Shaping a minibinder for an HTH cro/C1-type protein

The target is an HTH cro/C1-type domain-containing protein, and the sequence used here may be just one domain of it. Its binding site combines an exposed strand with a hydrophobic patch on and around the neighbouring helices, bordered by charged residues.

Target sequence: MEHSRWKRASERELAEGYQESAEIEQERQEHRLSMALAKVVYDRRTQLGLSQTELAARSGLTQAKVSRIEGSDSVPTLPLLAKLAKGLNASLNIAIDEADAHVTLTAHEAA

The starting design, a 77-residue minibinder: EPEPAILLINLEGGEIIFEYKGPGNPKLLKLIRDFSEKYNNQDPDDETPAAVRAFFDFIREFKQLVRELSAEDAAQQ

This is the structural model for those sequences.
């Protein structure tokens, strides 16, 4: 009979932890997207040999905004990301499915 | 088993292009259309907390609706 008492206490803890865990998982998923965007921007900018200031000028942004994006401090708006993609001479692609969001970058070649 | 619903967002040449691949559900298509129209009219310099968070809110809504529709399909089979 002690087994059922243990099971009941454990189930209550799991239910409470599950609710908090779901909120934490959502924040973690959002942060993973922020880091993925930061990585593709950083990698492409450095591949092109650009400073953050040079990328900012090409994109019509401030250096501070470029720095925050590369630091994963926040996810920029889609219009801002479109400006960045133009400054990086590339396409950014975001694929969203039931589970996650995936980021890829396709470099442009000269027309 | 049907292919999962996938939303593709392409950011090229300063443009935002939305492409959806998956079951033709009217609620899901409306969600995507409403968001794409909102974003095409959004001030690109608008960095209010609501504007910054809007993309994540959309992603959350998209995932929730896809999961709900998948659960409804499973319950009817």
């Amino acid at each position: 009979m002690e087994h059922s008492r243990w099971k009941r206490a454990s189930e209550r803890e799991l239910a409470e932890g599950y609710q908090e865990s779901a909120e934490i998982e959502q924040e973690r998923q959002e942060h993973r997207l922020s880091m993925a965007l930061a990585k593709v921007v950083y990698d492409r900018r450095t591949q092109l040999g650009l400073s953050q200031t040079e990328l900012a000028a090409r994109s019509g942004l401030t250096q501070a905004k470029v720095s925050r994006i590369e630091g994963s401090d926040s996810v920029p708006t889609l219009p801002l990301l479109a400006k960045l993609a133009k400054g990086l001479n590339a396409s950014l692609n975001i694929a969203i499915d039931e589970a996650d969001a995936h980021v890829t970058l396709t470099a442009h070649e000269a027309a | 088993e049907p292919e999962p619903a996938i939303l593709l967002i392409n950011l090229e040449g300063g443009e935002i292009i939305f492409e959806y691949k998956g079951p033709g559900n009217p609620k899901l298509l409306k969600l995507i259309r409403d968001f794409s129209e909102k974003y095409n009219n959004q001030d690109p310099d608008d960095e209010t907390p609501a504007a910054v968070r809007a993309f994540f809110d959309f992603i959350r809504e998209f995932k929730q609706l896809v999961r709900e529709l998948s659960a409804e399909d499973a319950a009817q089979q």

Nothing here is measured in a laboratory: every structure is computed, and every outcome is a prediction.

At the start, binder L7, I9 and L11 pair backbone to backbone with target I96, I94 and L92. Several binder side chains gather around target L78, and the binder's second helix runs past target E30, I96 and E98. Each trial mutates the best design so far, called the reference, and is compared with it. Mutations always refer to the binder.

Binder L7 both pairs with target I96 and rests against its side chain. Is it correct to say that L7Y outperforms the reference? No, it is predicted to underperform by a wide margin, and the variant cannot be placed reliably on the target. Tyrosine may be too bulky to sit here while the strands stay paired.

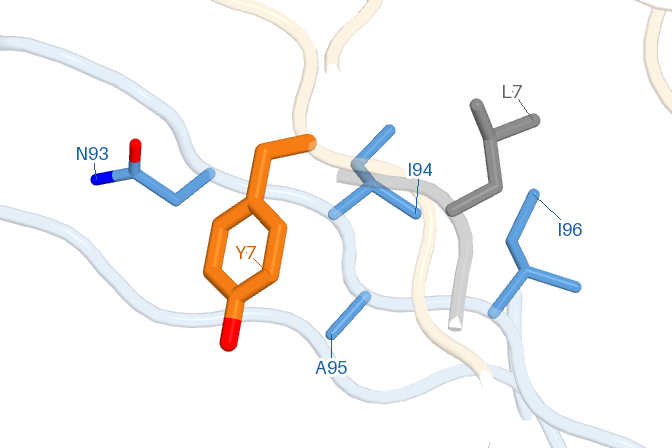
L7Y beside target N93 to I96, with the old side chain gray, the new one orange and target residues blue. Dashes in these pictures mark polar contacts in a single prediction; some don't hold up in repeat predictions, and the text doesn't count them.

On the binder's first strand, E12 hydrogen-bonds to target S91 and touches target H108, while binder loop residue E47 grazes target K65 and L80. Is binding lost with E12R and E47D? No, predicted binding is preserved, though without a gain the reference stays. R12 keeps only a contact with target S91, and D47 forms a salt bridge to target K65 and leans on target L80. The gains and losses may cancel.

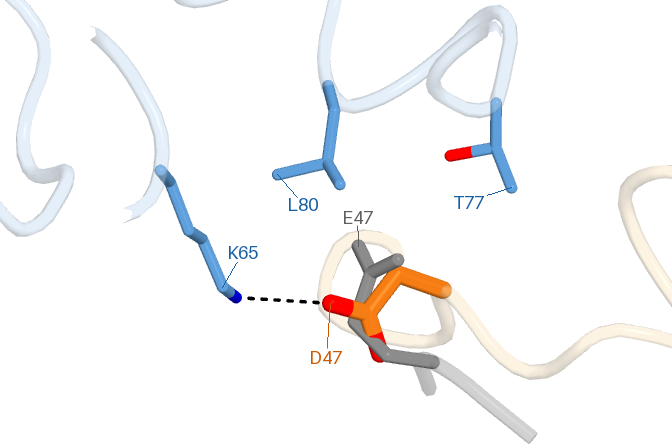
E47D with target K65, T77 and L80.

Y39, on the binder's first helix, lies against target L78 and P79. Before Y39Q goes on an order sheet, should we expect it to hurt binding? No, it is predicted to help, and this variant becomes the reference. Q39 still touches target L78, and binder Q42 now meets target P79. A slimmer side chain may let the adjoining loop settle against the target.

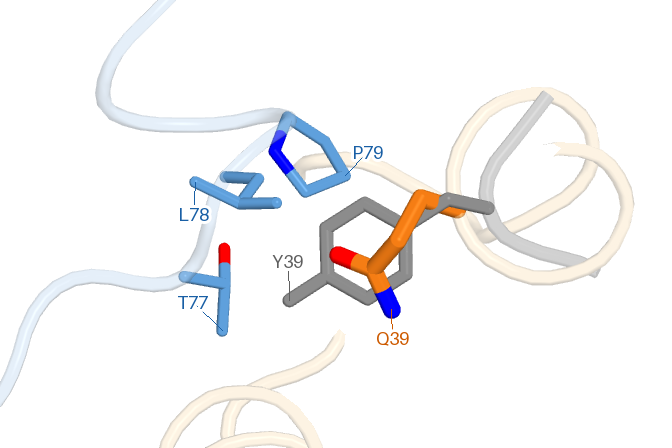
Y39Q with target T77, L78 and P79.

On the binder's second helix, F56 touches target E30, L33 and V75. Binder K63 hydrogen-bonds to target Q29 and the A99 backbone and touches target E98 and D100. Could F56P and K63Q give a tighter hold? Yes, the modelled hold is tighter, and both are carried forward. P56 retains target E30 and V75. Q63 keeps target Q29 and E98, reaches target I96 and bonds to the target's D97 backbone. Binder E47 and R53 gain salt bridges to target R68 and E30, while binder D45 loses one to target K83. The helix may seat better, but neither mutation can be credited alone.

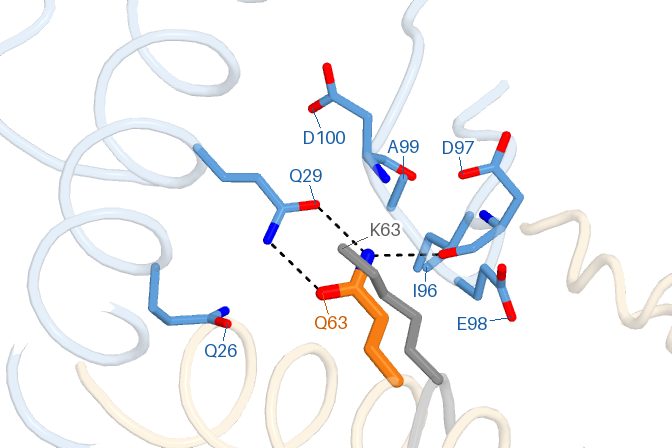
K63Q with target Q26, Q29 and I96 to D100.

Binder A5, in the loop before the first strand, only brushes target I96, D97 and E98. What happens to affinity when A5R is introduced? Predicted affinity falls sharply. R5 finds no lasting partner, the binder shifts, and its L7 loses the pairing with target I96. Despite the acidic neighbours, there may be too little room for arginine.

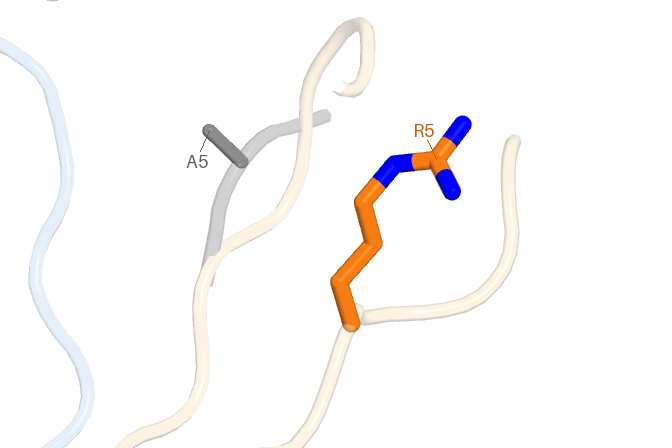
A5R, with no target residue near enough to draw.

Binder I9 pairs with target I94 and presses on target L78, while R60 on the binder's second helix touches target Q26. Which direction does affinity move with I9E and R60P? Steeply downward, in the prediction. P60 still meets target Q26, but E9 has no stable contact and the binder changes position. Burying a charge in the hydrophobic patch is a plausible cause, as is placing proline within a helix.

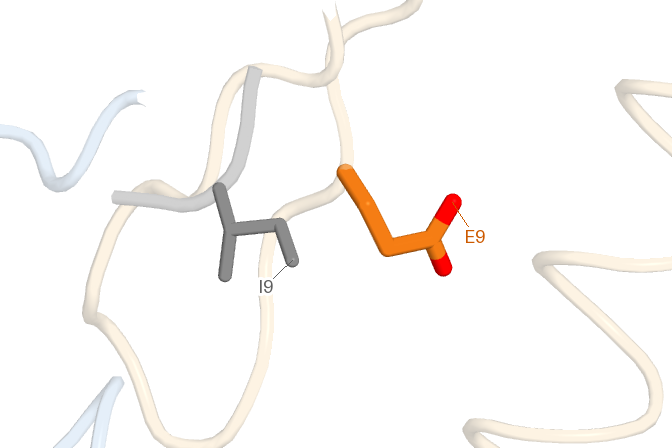
I9E, with no target residue near enough to draw.

Binder E1 has no persistent contact, and N10 on the first strand hydrogen-bonds to target N93. Does a variant with E1S and N10I outperform the reference? Yes, it is predicted to, and it becomes the new reference. S1 remains free, and I10 only skims target S91, L92 and N93, so the contacts do not explain the gain. Isoleucine's preference for strands might steady the pairing edge, though the two mutations are not separated.

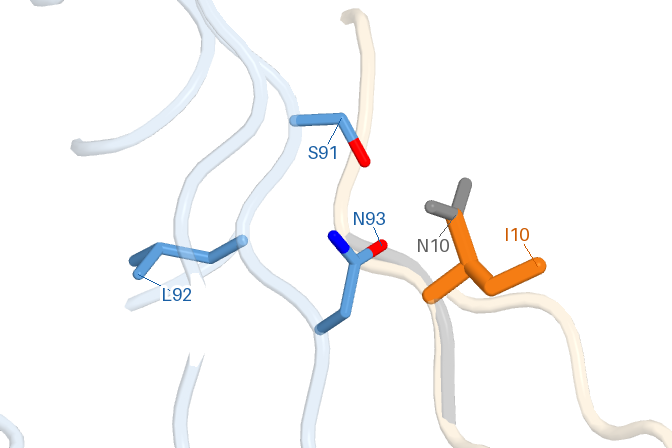
N10I with target S91, L92 and N93.

I6 on the binder's first strand grazes target I96, and F55 on its second helix nestles among target V75, L78, I94 and I96. Is binding lost with I6R and F55L? Yes, computed binding declines severely. Neither new residue holds a contact, and binder D45 loses a salt bridge to target K65. Arginine may disturb the strand, leucine may underfill the patch, or both.

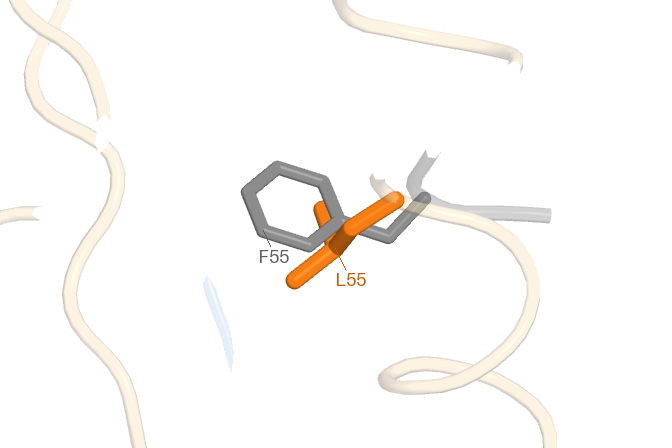
F55L, with no target residue near enough to draw.

Binder Q39 touches target L78, and binder loop residue D45 makes that salt bridge to target K65. Would ordering Q39V with D45Q cost any binding? No, the pair is predicted to be essentially neutral, and the reference stands. V39 still touches target L78, and Q45 hydrogen-bonds to target K65. Each replacement appears to do much the same job as its predecessor.

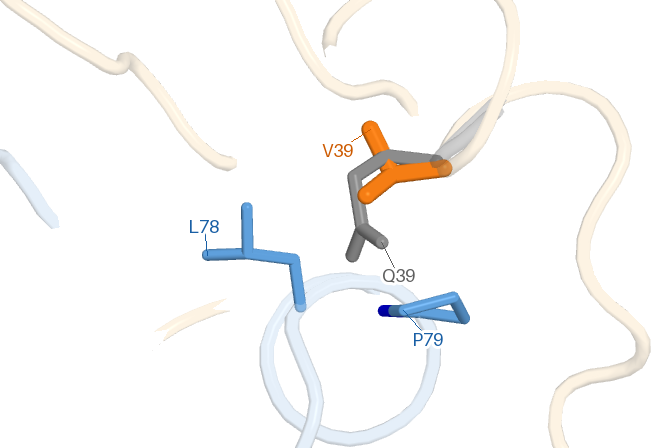
Q39V with target L78 and P79.

Return to binder F55, spanning target V75, L78, I94 and I96. Could F55L alone give a tighter hold? No, the predicted hold stays similar, and F55 is kept. L55 reaches only target L78, but binder I9 picks up target I96, perhaps compensating. The earlier drop therefore points to I6R, either alone or in combination with F55L.

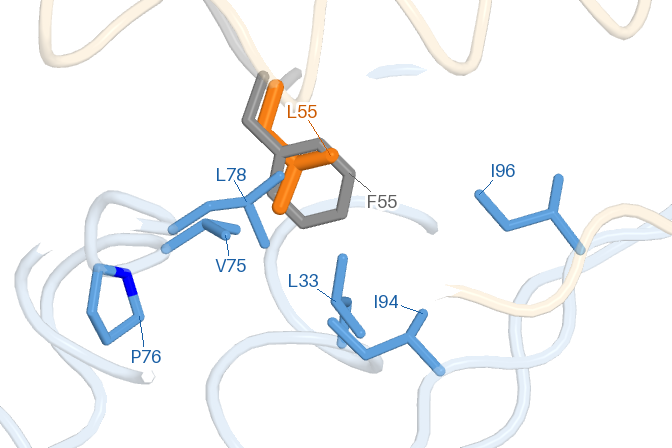
F55L with target L33, V75, P76, L78, I94 and I96.

E15 on the binder's second strand brushes target A82, and binder loop residue Q42 rests on target P79. What happens to affinity with E15D and Q42M? Computed affinity holds steady, and neither is adopted. D15 remains marginal and M42 still covers target P79, suggesting that this contact depends more on side-chain reach than on an amide.

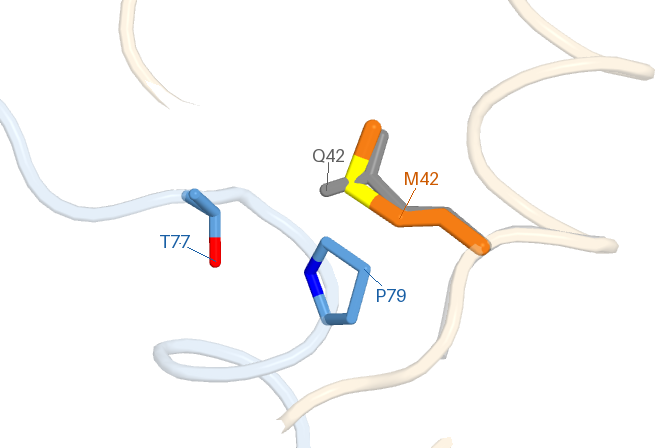
Q42M with target T77 and P79.

G14, in the loop between the binder's strands, makes a backbone hydrogen bond with target A82. Which way does affinity move with G14Y? It is predicted to move far downward. Y14 lies against target A82 and K86, but the backbone bond is gone, as is binder E12's contact with target H108. Glycine probably allows a tight turn or close approach that tyrosine cannot match.

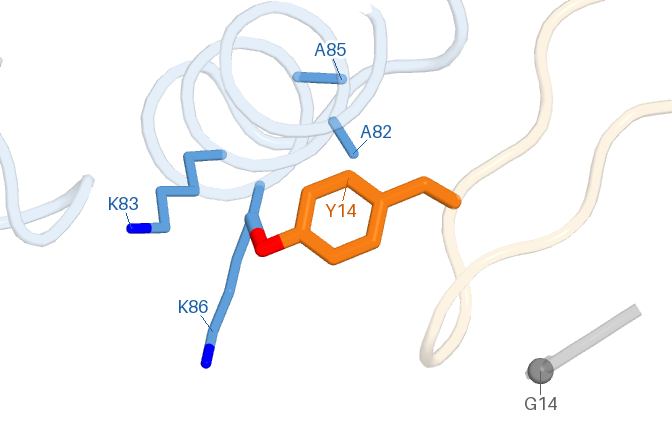
G14Y with target A82, K83, A85 and K86.

On the binder's first strand, I6 skims target I96 and L8 sits against target A95. Is it fair to say that I6V with L8F beats the reference? No, predicted performance is on par, so the reference is unchanged. V6 lightly touches target A95 to D97, and F8 keeps target A95. Both are hydrophobic and comfortable in strands, which may explain the tolerance.

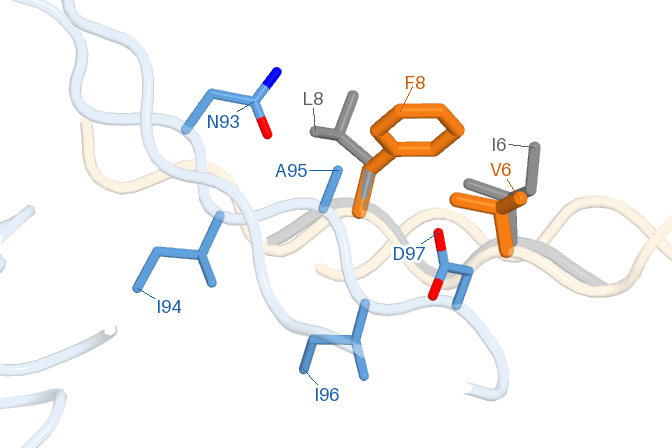
L8F and I6V with target N93 to D97.

Binder L8 covers target A95, while binder I9 touches target L78 and pairs with target I94. Is binding lost with L8P and I9L? Yes, modelled binding declines greatly. P8 has no lasting contact, L9 scarcely reaches target L78, and binder L7 comes away from target I96. Proline lacks a backbone NH and tends to distort strands, making it the likelier culprit, though I9L may contribute.

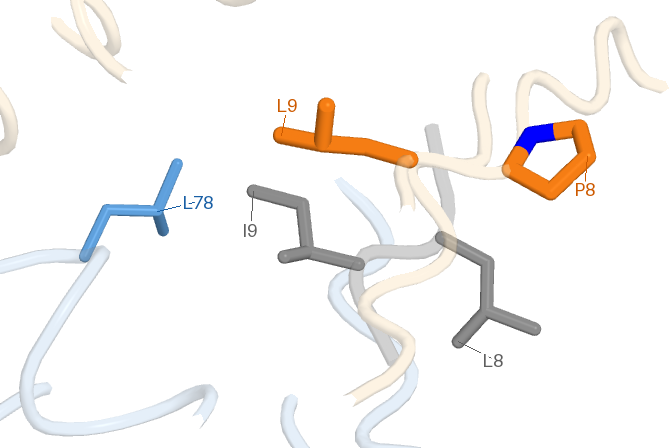
I9L and L8P with target L78.

Binder Q42 rests on target P79, and binder Q63 touches target I96 and E98 while bonding to the target's D97 backbone. Before ordering Q42A with Q63R, should we expect harm? Yes, predicted binding suffers badly. A42 nearly loses target P79. R63 leaves target I96, yet hydrogen-bonds to target Q29 and the D97 and D100 backbones. The lost packing may outweigh the added polar bonds, but the contacts do not clearly explain so large a drop.

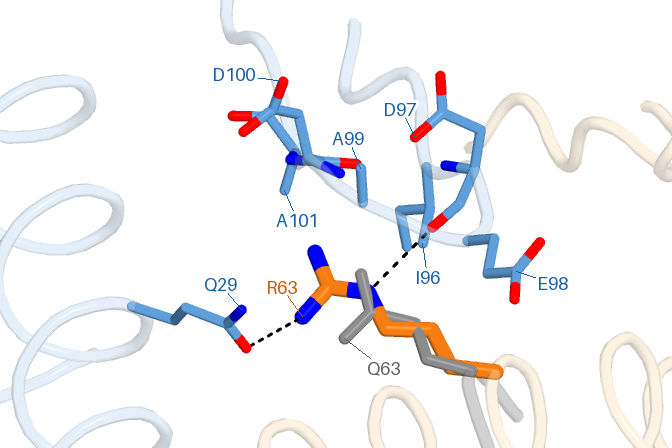
Q63R with target Q29 and I96 to A101.

Binder L11 sits among target L78, L81, A82, L92 and I94 and pairs with the target's L92 backbone. A51 on the binder's second helix grazes target T77. Could L11I and A51L tighten the hold? No, the expected hold is much looser, and no dependable bound arrangement emerges. Isoleucine's branch near the backbone may fit the pocket poorly, or L51 may crowd target T77.

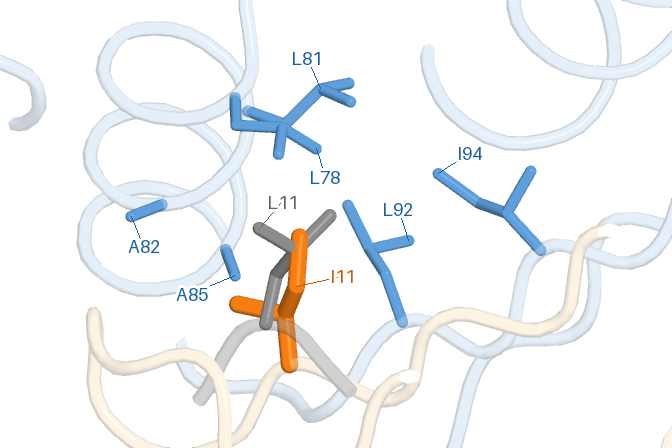
L11I with target L78, L81, A82, A85, L92 and I94.

Binder E15 lies just within reach of target A82, and binder F55 covers target V75, L78, I94 and I96. What happens to affinity with E15N and F55L together? Predicted affinity falls heavily, and the binder's placement becomes uncertain. Since F55L alone is neutral, E15N or the combination is implicated. The tolerated E15D keeps a negative charge, hinting that charge matters here, but no contact explains why.

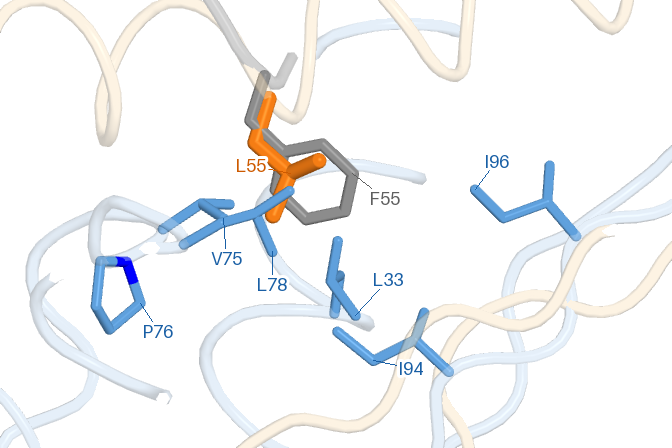
F55L overlaid on the reference, with target L33, V75, P76, L78, I94 and I96.

The best design overall carries E1S, N10I, Y39Q, F56P and K63Q. It is predicted to bind far better than the start, with a confidently modelled interface.

Its sequence: SPEPAILLIILEGGEIIFEYKGPGNPKLLKLIRDFSEKQNNQDPDDETPAAVRAFPDFIREFQQLVRELSAEDAAQQ

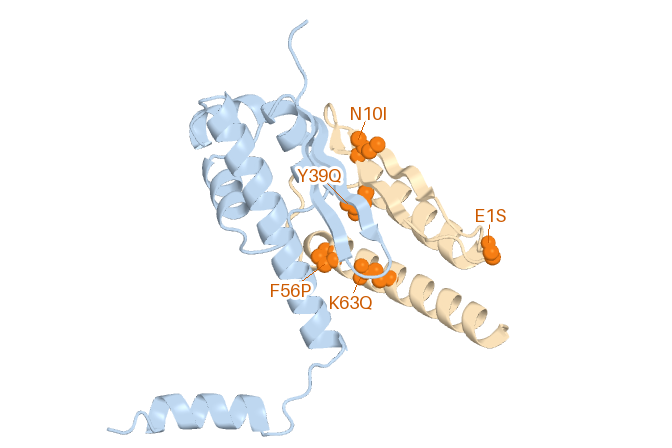
The final complex, with the target pale blue, the binder pale orange and side chains that differ from the start as orange spheres.

The predictions favor a binder that pairs an unbroken strand with target L92 to I96 and covers the hydrophobic patch around target L78. Binder L7, I9 and L11 do both jobs between them with aliphatic side chains, and glycine suits the turn at position 14. Position 8 accepts leucine or phenylalanine, and the best design has isoleucine at 10. Binder I16, F35, F55, I59 and F62 complete the hydrophobic face. Leucine can replace F55 on its own, though both pairings tried with it fare poorly.

Around that core, the predictions favor glutamine over tyrosine at binder position 39, where valine also seems acceptable, and a side chain at 42 long enough to reach target P79. They also favor P56 together with Q63, in a design whose charged rim meets target E30, K65 and R68. They disfavor tyrosine at binder position 7 or 14 and arginine at 5. Paired mutations add less certain warnings against charge at 6 or 9, proline at 8 or 60, isoleucine at 11, bulk at 51, arginine at 63 and loss of the acid at 15.